# Helical minibinder variants against a DUF1330 protein

A phenylalanine lay at the heart of the binding site on this DUF1330 domain-containing protein from Actinomycetota, in a helical patch of alanines and leucines bordered by arginines and glutamates.

Target sequence: MAVYAVFEVELLTDPSPHDADGYERYRAAVPELIARFGGRYLVRAGSGTALEGRPTTARWHLVEFPDAESAQQFWNCPEYLAFKPLRAGAADVRAVLVEHPPG

Starting binder sequence: SVLRMRARMRSLLKEIISVMKKMKVSEEDRKMFETLKQRFDEAEAMVEEFLRGEGGMSGGEAREEAEKLERKLLYLIVLLEVLLEKLEAKLNQ

All structures and binding effects described here were computed, and confirming them would take experiments.

That phenylalanine, target Phe83, met Tyr75, Val78 and Leu79 on the binder's third helix. Around them, binder Arg71 and Lys72 formed salt bridges with target Glu32, and binder Glu81 and Glu85 did so with target Arg25. Each mutant was built on and compared with the reference, meaning the best design up to that point.

## 1. Y75D/E85Y

The Y75D/E85Y mutant ranked far worse than the starting design. Binder Tyr75 had rested against target Ala29, Glu32, Leu33, Arg36 and Phe83, while Glu85 had paired with target Arg25. The mutant could not be placed reliably. Aspartate would bring negative charge near Glu32, and tyrosine would give up the salt bridge, so either mutation may have been responsible.

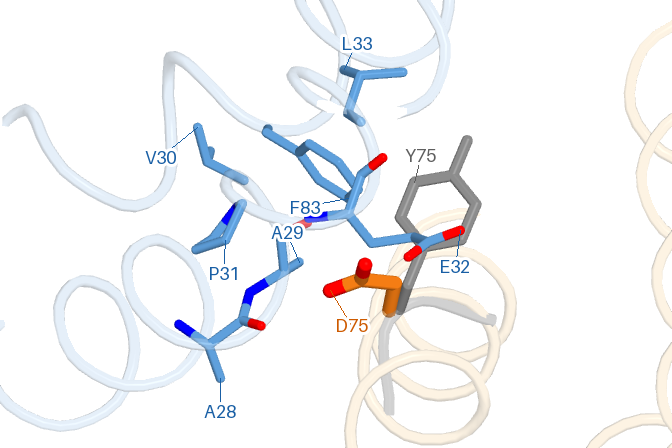
Y75D is overlaid on the reference pose, with the old side chain gray, the new one orange and target residues, including Glu32, Leu33 and Phe83, blue. Throughout, dashed lines are the polar contacts of just the one model drawn; the discussion ignores those that don't recur across predictions.

## 2. L79I/E81R

L79I/E81R was predicted to diminish binding greatly. Binder Leu79 had touched target Glu79 and Phe83, and binder Glu81 had bridged to target Arg25, but no dependable complex emerged afterward. Setting arginine opposite arginine plausibly turned attraction into repulsion, although the branching of isoleucine may also have fitted poorly.

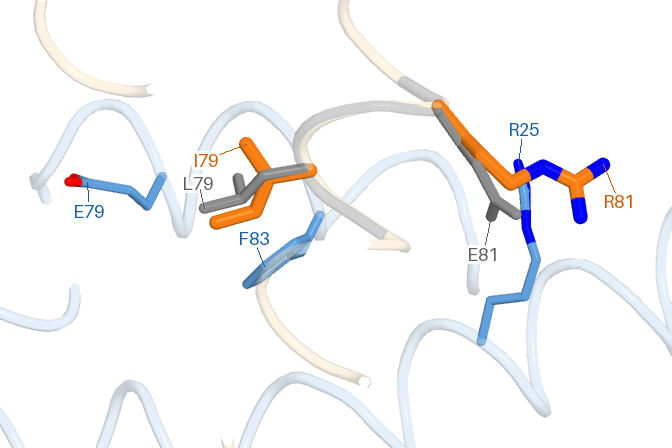
L79I/E81R is laid onto the reference pose beside target Arg25, Glu79 and Phe83.

## 3. L79Y

On its own, L79Y ranked far worse. Leucine's packing with target Glu79 and Phe83 gave way to an uncertain binding position. Tyrosine may have been too long for the space beside binder Tyr75, one helical turn away, or its hydroxyl may have been costly to bury.

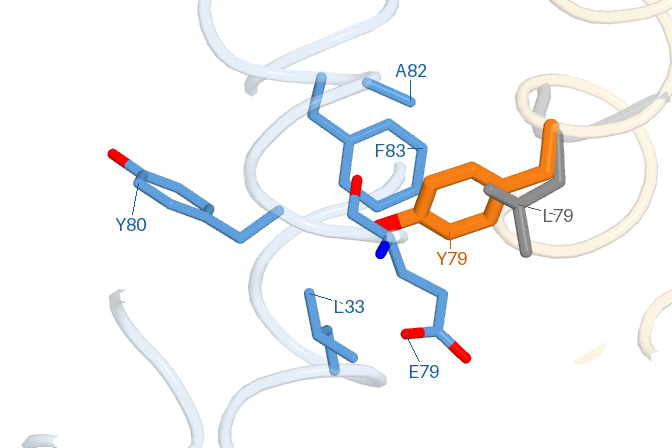
L79Y is superimposed on the reference pose near target Glu79, Ala82 and Phe83.

## 4. T35R/V78E

Combining T35R with V78E gave a mutant that ranked worse. Thr35, on the binder's second helix, had only grazed target Glu79, whereas Val78 had nestled among target Arg25, Ala29 and Phe83. The mutant's placement was unresolved. A carboxylate in that largely nonpolar spot seemed the likelier problem, though the mutations were not separated.

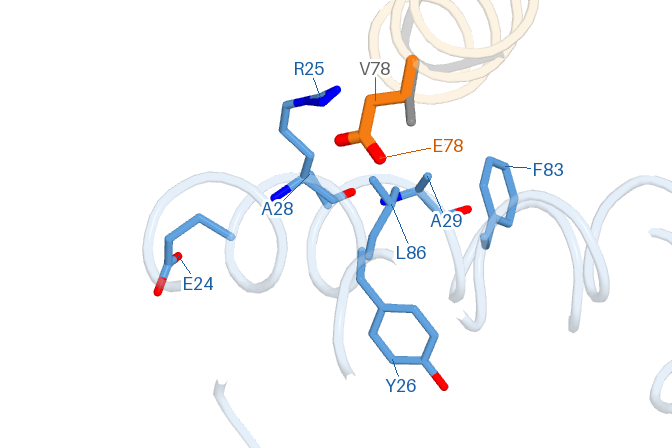
V78E is overlaid on the reference pose among target Arg25, Ala29, Phe83 and Leu86.

## 5. Y75V/V78Q

Predicted binding fell sharply with Y75V/V78Q. Both original binder residues had contacted target Ala29 and Phe83, and without them no trustworthy arrangement was found. Shrinking one side chain while making its neighbor polar probably left too little hydrophobic surface at the center.

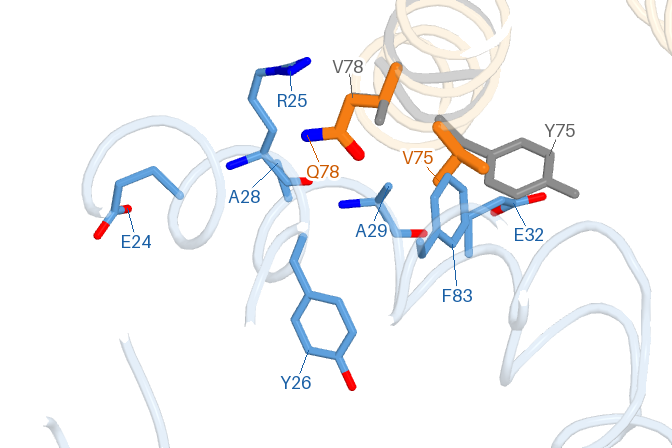
Y75V/V78Q is laid onto the reference pose by target Arg25, Ala29, Glu32 and Phe83.

## 6. M32L/Y75V

The M32L/Y75V mutant ranked worse. Binder Val75 kept tyrosine's contacts with target Ala29, Glu32 and Phe83 but fell short of Leu33 and Arg36. Binder Leu32 lost methionine's contact with target Pro78, and binder Val78 parted from target Arg25. A new salt bridge from binder Arg39 to target Glu79 apparently did not make up for the thinner packing.

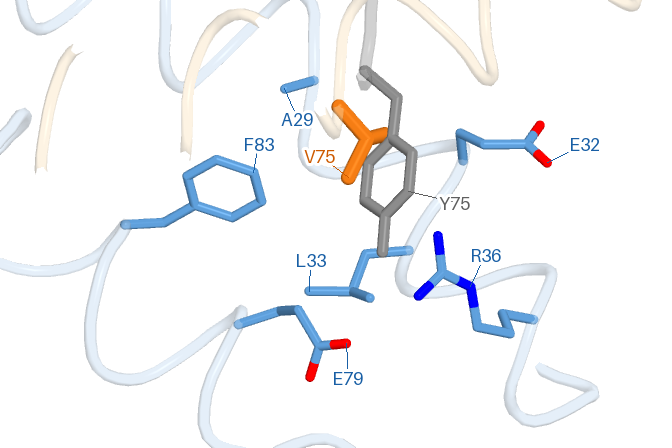
Y75V is shown with target Ala29, Glu32, Leu33, Arg36 and Phe83.

## 7. Y75V/L79F

Y75V/L79F ranked far worse than the starting design. Binder Tyr75 and Leu79 had both leaned on target Phe83, and moving the aromatic ring from position 75 to 79 left no credible model of the complex. There were therefore no new contacts to explain the drop.

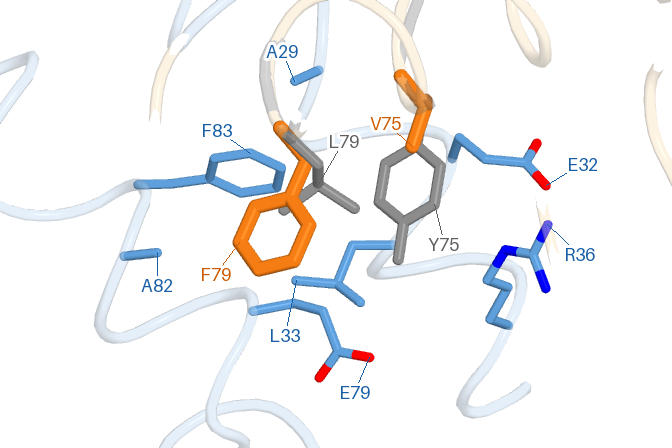
Y75V/L79F is overlaid on the reference pose near target Glu32, Glu79, Ala82 and Phe83.

## 8. L74F

The single mutation L74F was expected to diminish binding severely. Binder Leu74 had lain against target Ala28, and with phenylalanine the binder's position became doubtful. Alanine lets a partner helix approach closely, so a rigid ring may have lacked room there. The starting design remained the reference.

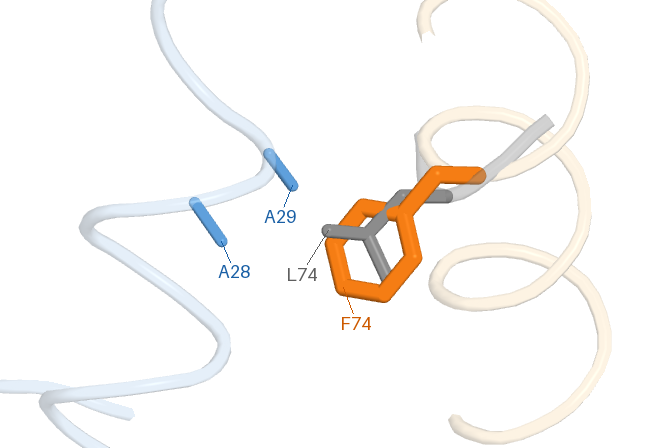
L74F is shown beside target Ala28 and Ala29.

## 9. L36I

L36I ranked better and became the new reference. Neither leucine nor isoleucine at this position on the binder's second helix made lasting contact with the target, but nearby binder Arg39 gained packing against target Arg36. The benefit was presumably indirect, perhaps through a change in how the binder's helices sat together.

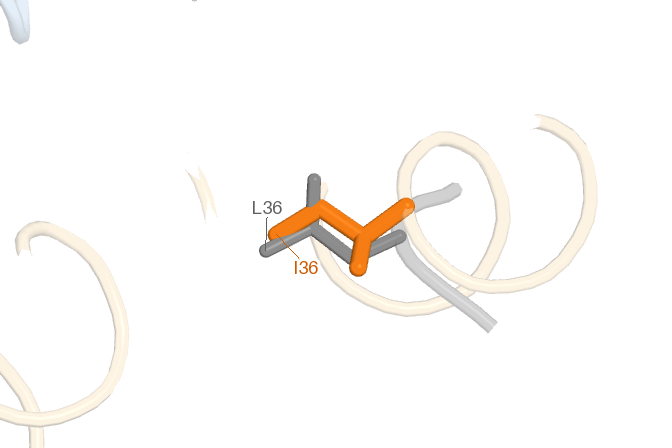
L36I is shown with no target residue close enough to be drawn.

## 10. T35R/Y75K

Against the Ile36 reference, T35R/Y75K ranked far worse. Binder Thr35 had merely brushed target Glu79, while Tyr75 had spread from target Ala29 and Leu33 across to Phe83. The mutant found no well-defined position. Lysine probably replaced that broad surface poorly, and the added positive charge may have been unwelcome near target Arg36.

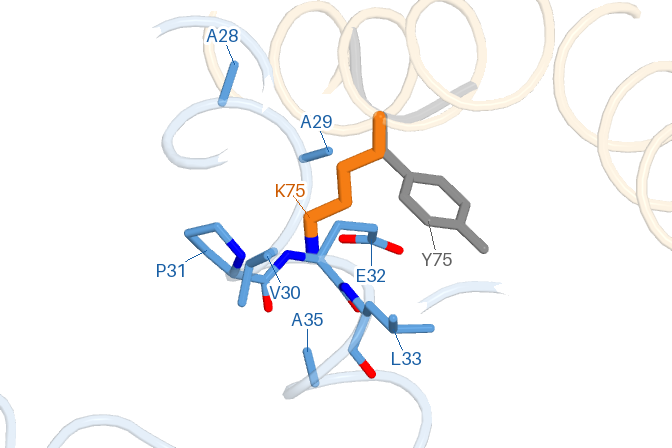
Y75K is superimposed on the reference pose near target Ala29, Glu32 and Leu33.

## 11. T35K/K72Y

A large loss of predicted binding followed T35K/K72Y. Binder Lys72 had formed a salt bridge with target Glu32, and Thr35 had sat at the edge of target Glu79. The mutant docked differently, with Lys35 against target Thr13 and Tyr72 against target Pro17 and Ala20. Losing the charge pair may have helped dislodge it, and the new contacts evidently did not compensate.

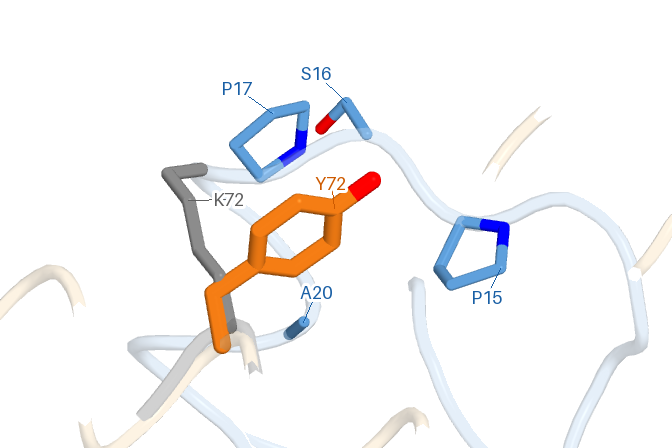
K72Y is shown near target Pro17 and Ala20, with the old binder laid onto the new pose.

## 12. L79F

Added alone to the reference, L79F ranked worse. Binder Phe79 touched target Glu79 and Phe83 just as leucine had, while binder Met32 lost its hold on target Pro78. With Tyr75 still alongside, the larger side chain seemed to disturb the fit without reaching anything new.

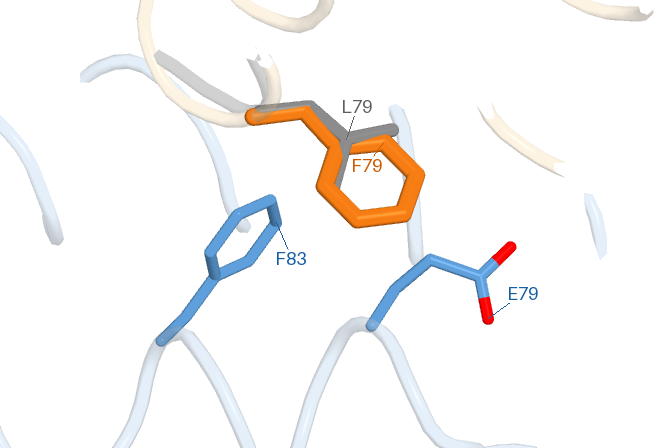
L79F is shown against target Glu79 and Phe83.

## 13. Y75V/L79F

Made this time with Ile36 present, Y75V/L79F was predicted to boost binding greatly and became the reference. Binder Val75 retained only target Glu32 and Phe83 from tyrosine's footprint, but Phe79 now reached target Pro78 and Ala82 as well as Glu79 and Phe83. Binder Thr35 took over from Met32 against Pro78. Binder Arg71 gained packing with target Glu32, while Arg39 lost its packing with target Arg36.

This design differed from mutant 12 only by Y75V, suggesting that the smaller neighbor let the phenylalanine settle in. It differed from mutant 7 only by L36I, so the pair's success depended on a residue outside the interface, for reasons the contacts did not reveal.

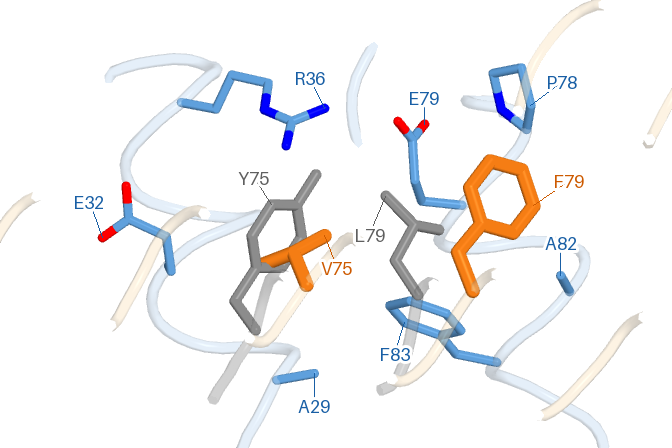
Y75V/L79F is shown with target Glu32, Pro78, Glu79, Ala82 and Phe83.

## 14. D29E/F79L

D29E/F79L ranked far worse than the new reference. Binder position 29 had no persistent target contact with either acid. Binder Leu79 kept target Glu79 and Phe83 but no longer reached Pro78 or Ala82, making removal of the ring the more likely cause.

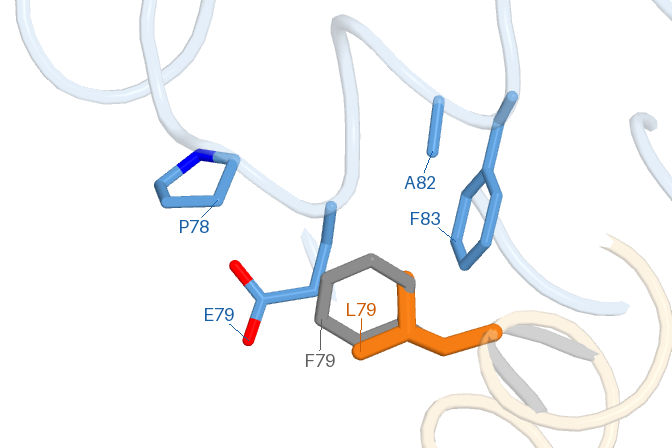
F79L is shown beside target Pro78, Glu79, Ala82 and Phe83.

## 15. F79I/V82F

With F79I/V82F, modelled binding diminished steeply. Binder Phe79 had covered target Pro78, Glu79, Ala82 and Phe83, and Val82 had fitted against target Ala82 and Leu86. No convincing complex remained. Isoleucine may have underfilled one spot while phenylalanine crowded the next, but their effects could not be told apart.

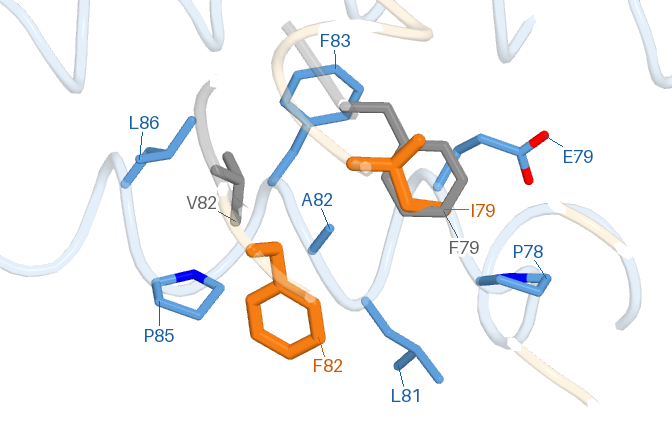
F79I/V82F is overlaid on the reference pose near target Pro78, Ala82, Phe83 and Leu86.

## 16. S18E/F79L

The S18E/F79L mutant ranked far worse. Position 18, on the binder's first helix, made no regular contact before or after, and Leu79 again gave up target Pro78 and Ala82. Seeing the same loss with a different companion mutation strengthened the inference that Phe79 mattered.

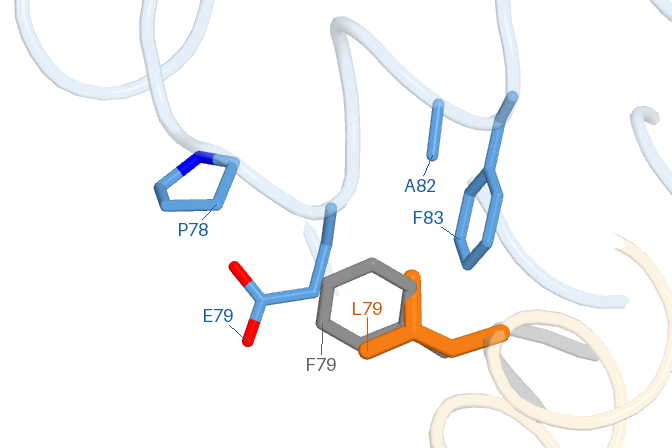
F79L is shown with target Pro78, Glu79, Ala82 and Phe83.

## The final design and the target's preferences

The best design overall was mutant 13, carrying L36I/Y75V/L79F. It ranked far better than the start, and its interface was predicted with confidence.

Final binder sequence: SVLRMRARMRSLLKEIISVMKKMKVSEEDRKMFETIKQRFDEAEAMVEEFLRGEGGMSGGEAREEAEKLERKLLVLIVFLEVLLEKLEAKLNQ

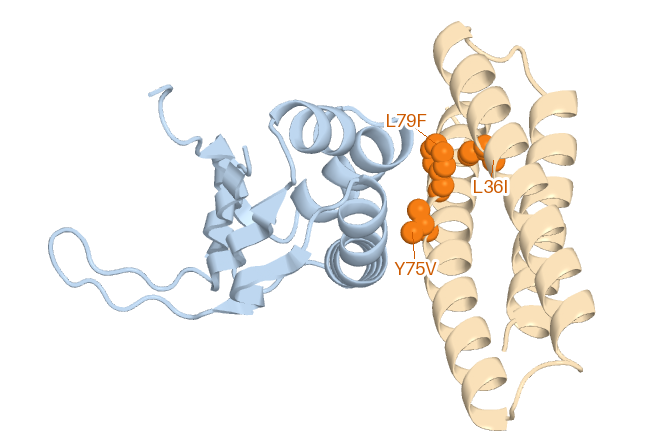
The whole final complex is shown with the target pale blue, the binder pale orange and the side chains that differ from the start as orange spheres.

The predictions favored a hydrophobic helical face over target Phe83, formed by binder Val75, Val78 and Phe79, with the ring extending to target Pro78 and Ala82. Val75 and Phe79 were favored as a pair, and only with Ile36 in the second helix. Aliphatic side chains flanked this core, with binder Leu74 on target Ala28 and binder Val82 on target Ala82 and Leu86.

At the rim, the favored design carried complementary charges: binder Arg71 paired with target Glu32, binder Glu81 with target Arg25, and binder Arg39 with target Glu79, despite lying close to target Arg36. Binder Lys72 also rested against Glu32.

The predictions argued against phenylalanine at binder position 74, an aromatic residue at 79 beside Tyr75, and leucine at 79 beside Val75. On the less direct evidence of double mutants, they also disfavored charge at 75, polar or charged residues at 78, a bulky ring at 82, and loss or reversal of the charges at 72 and 81.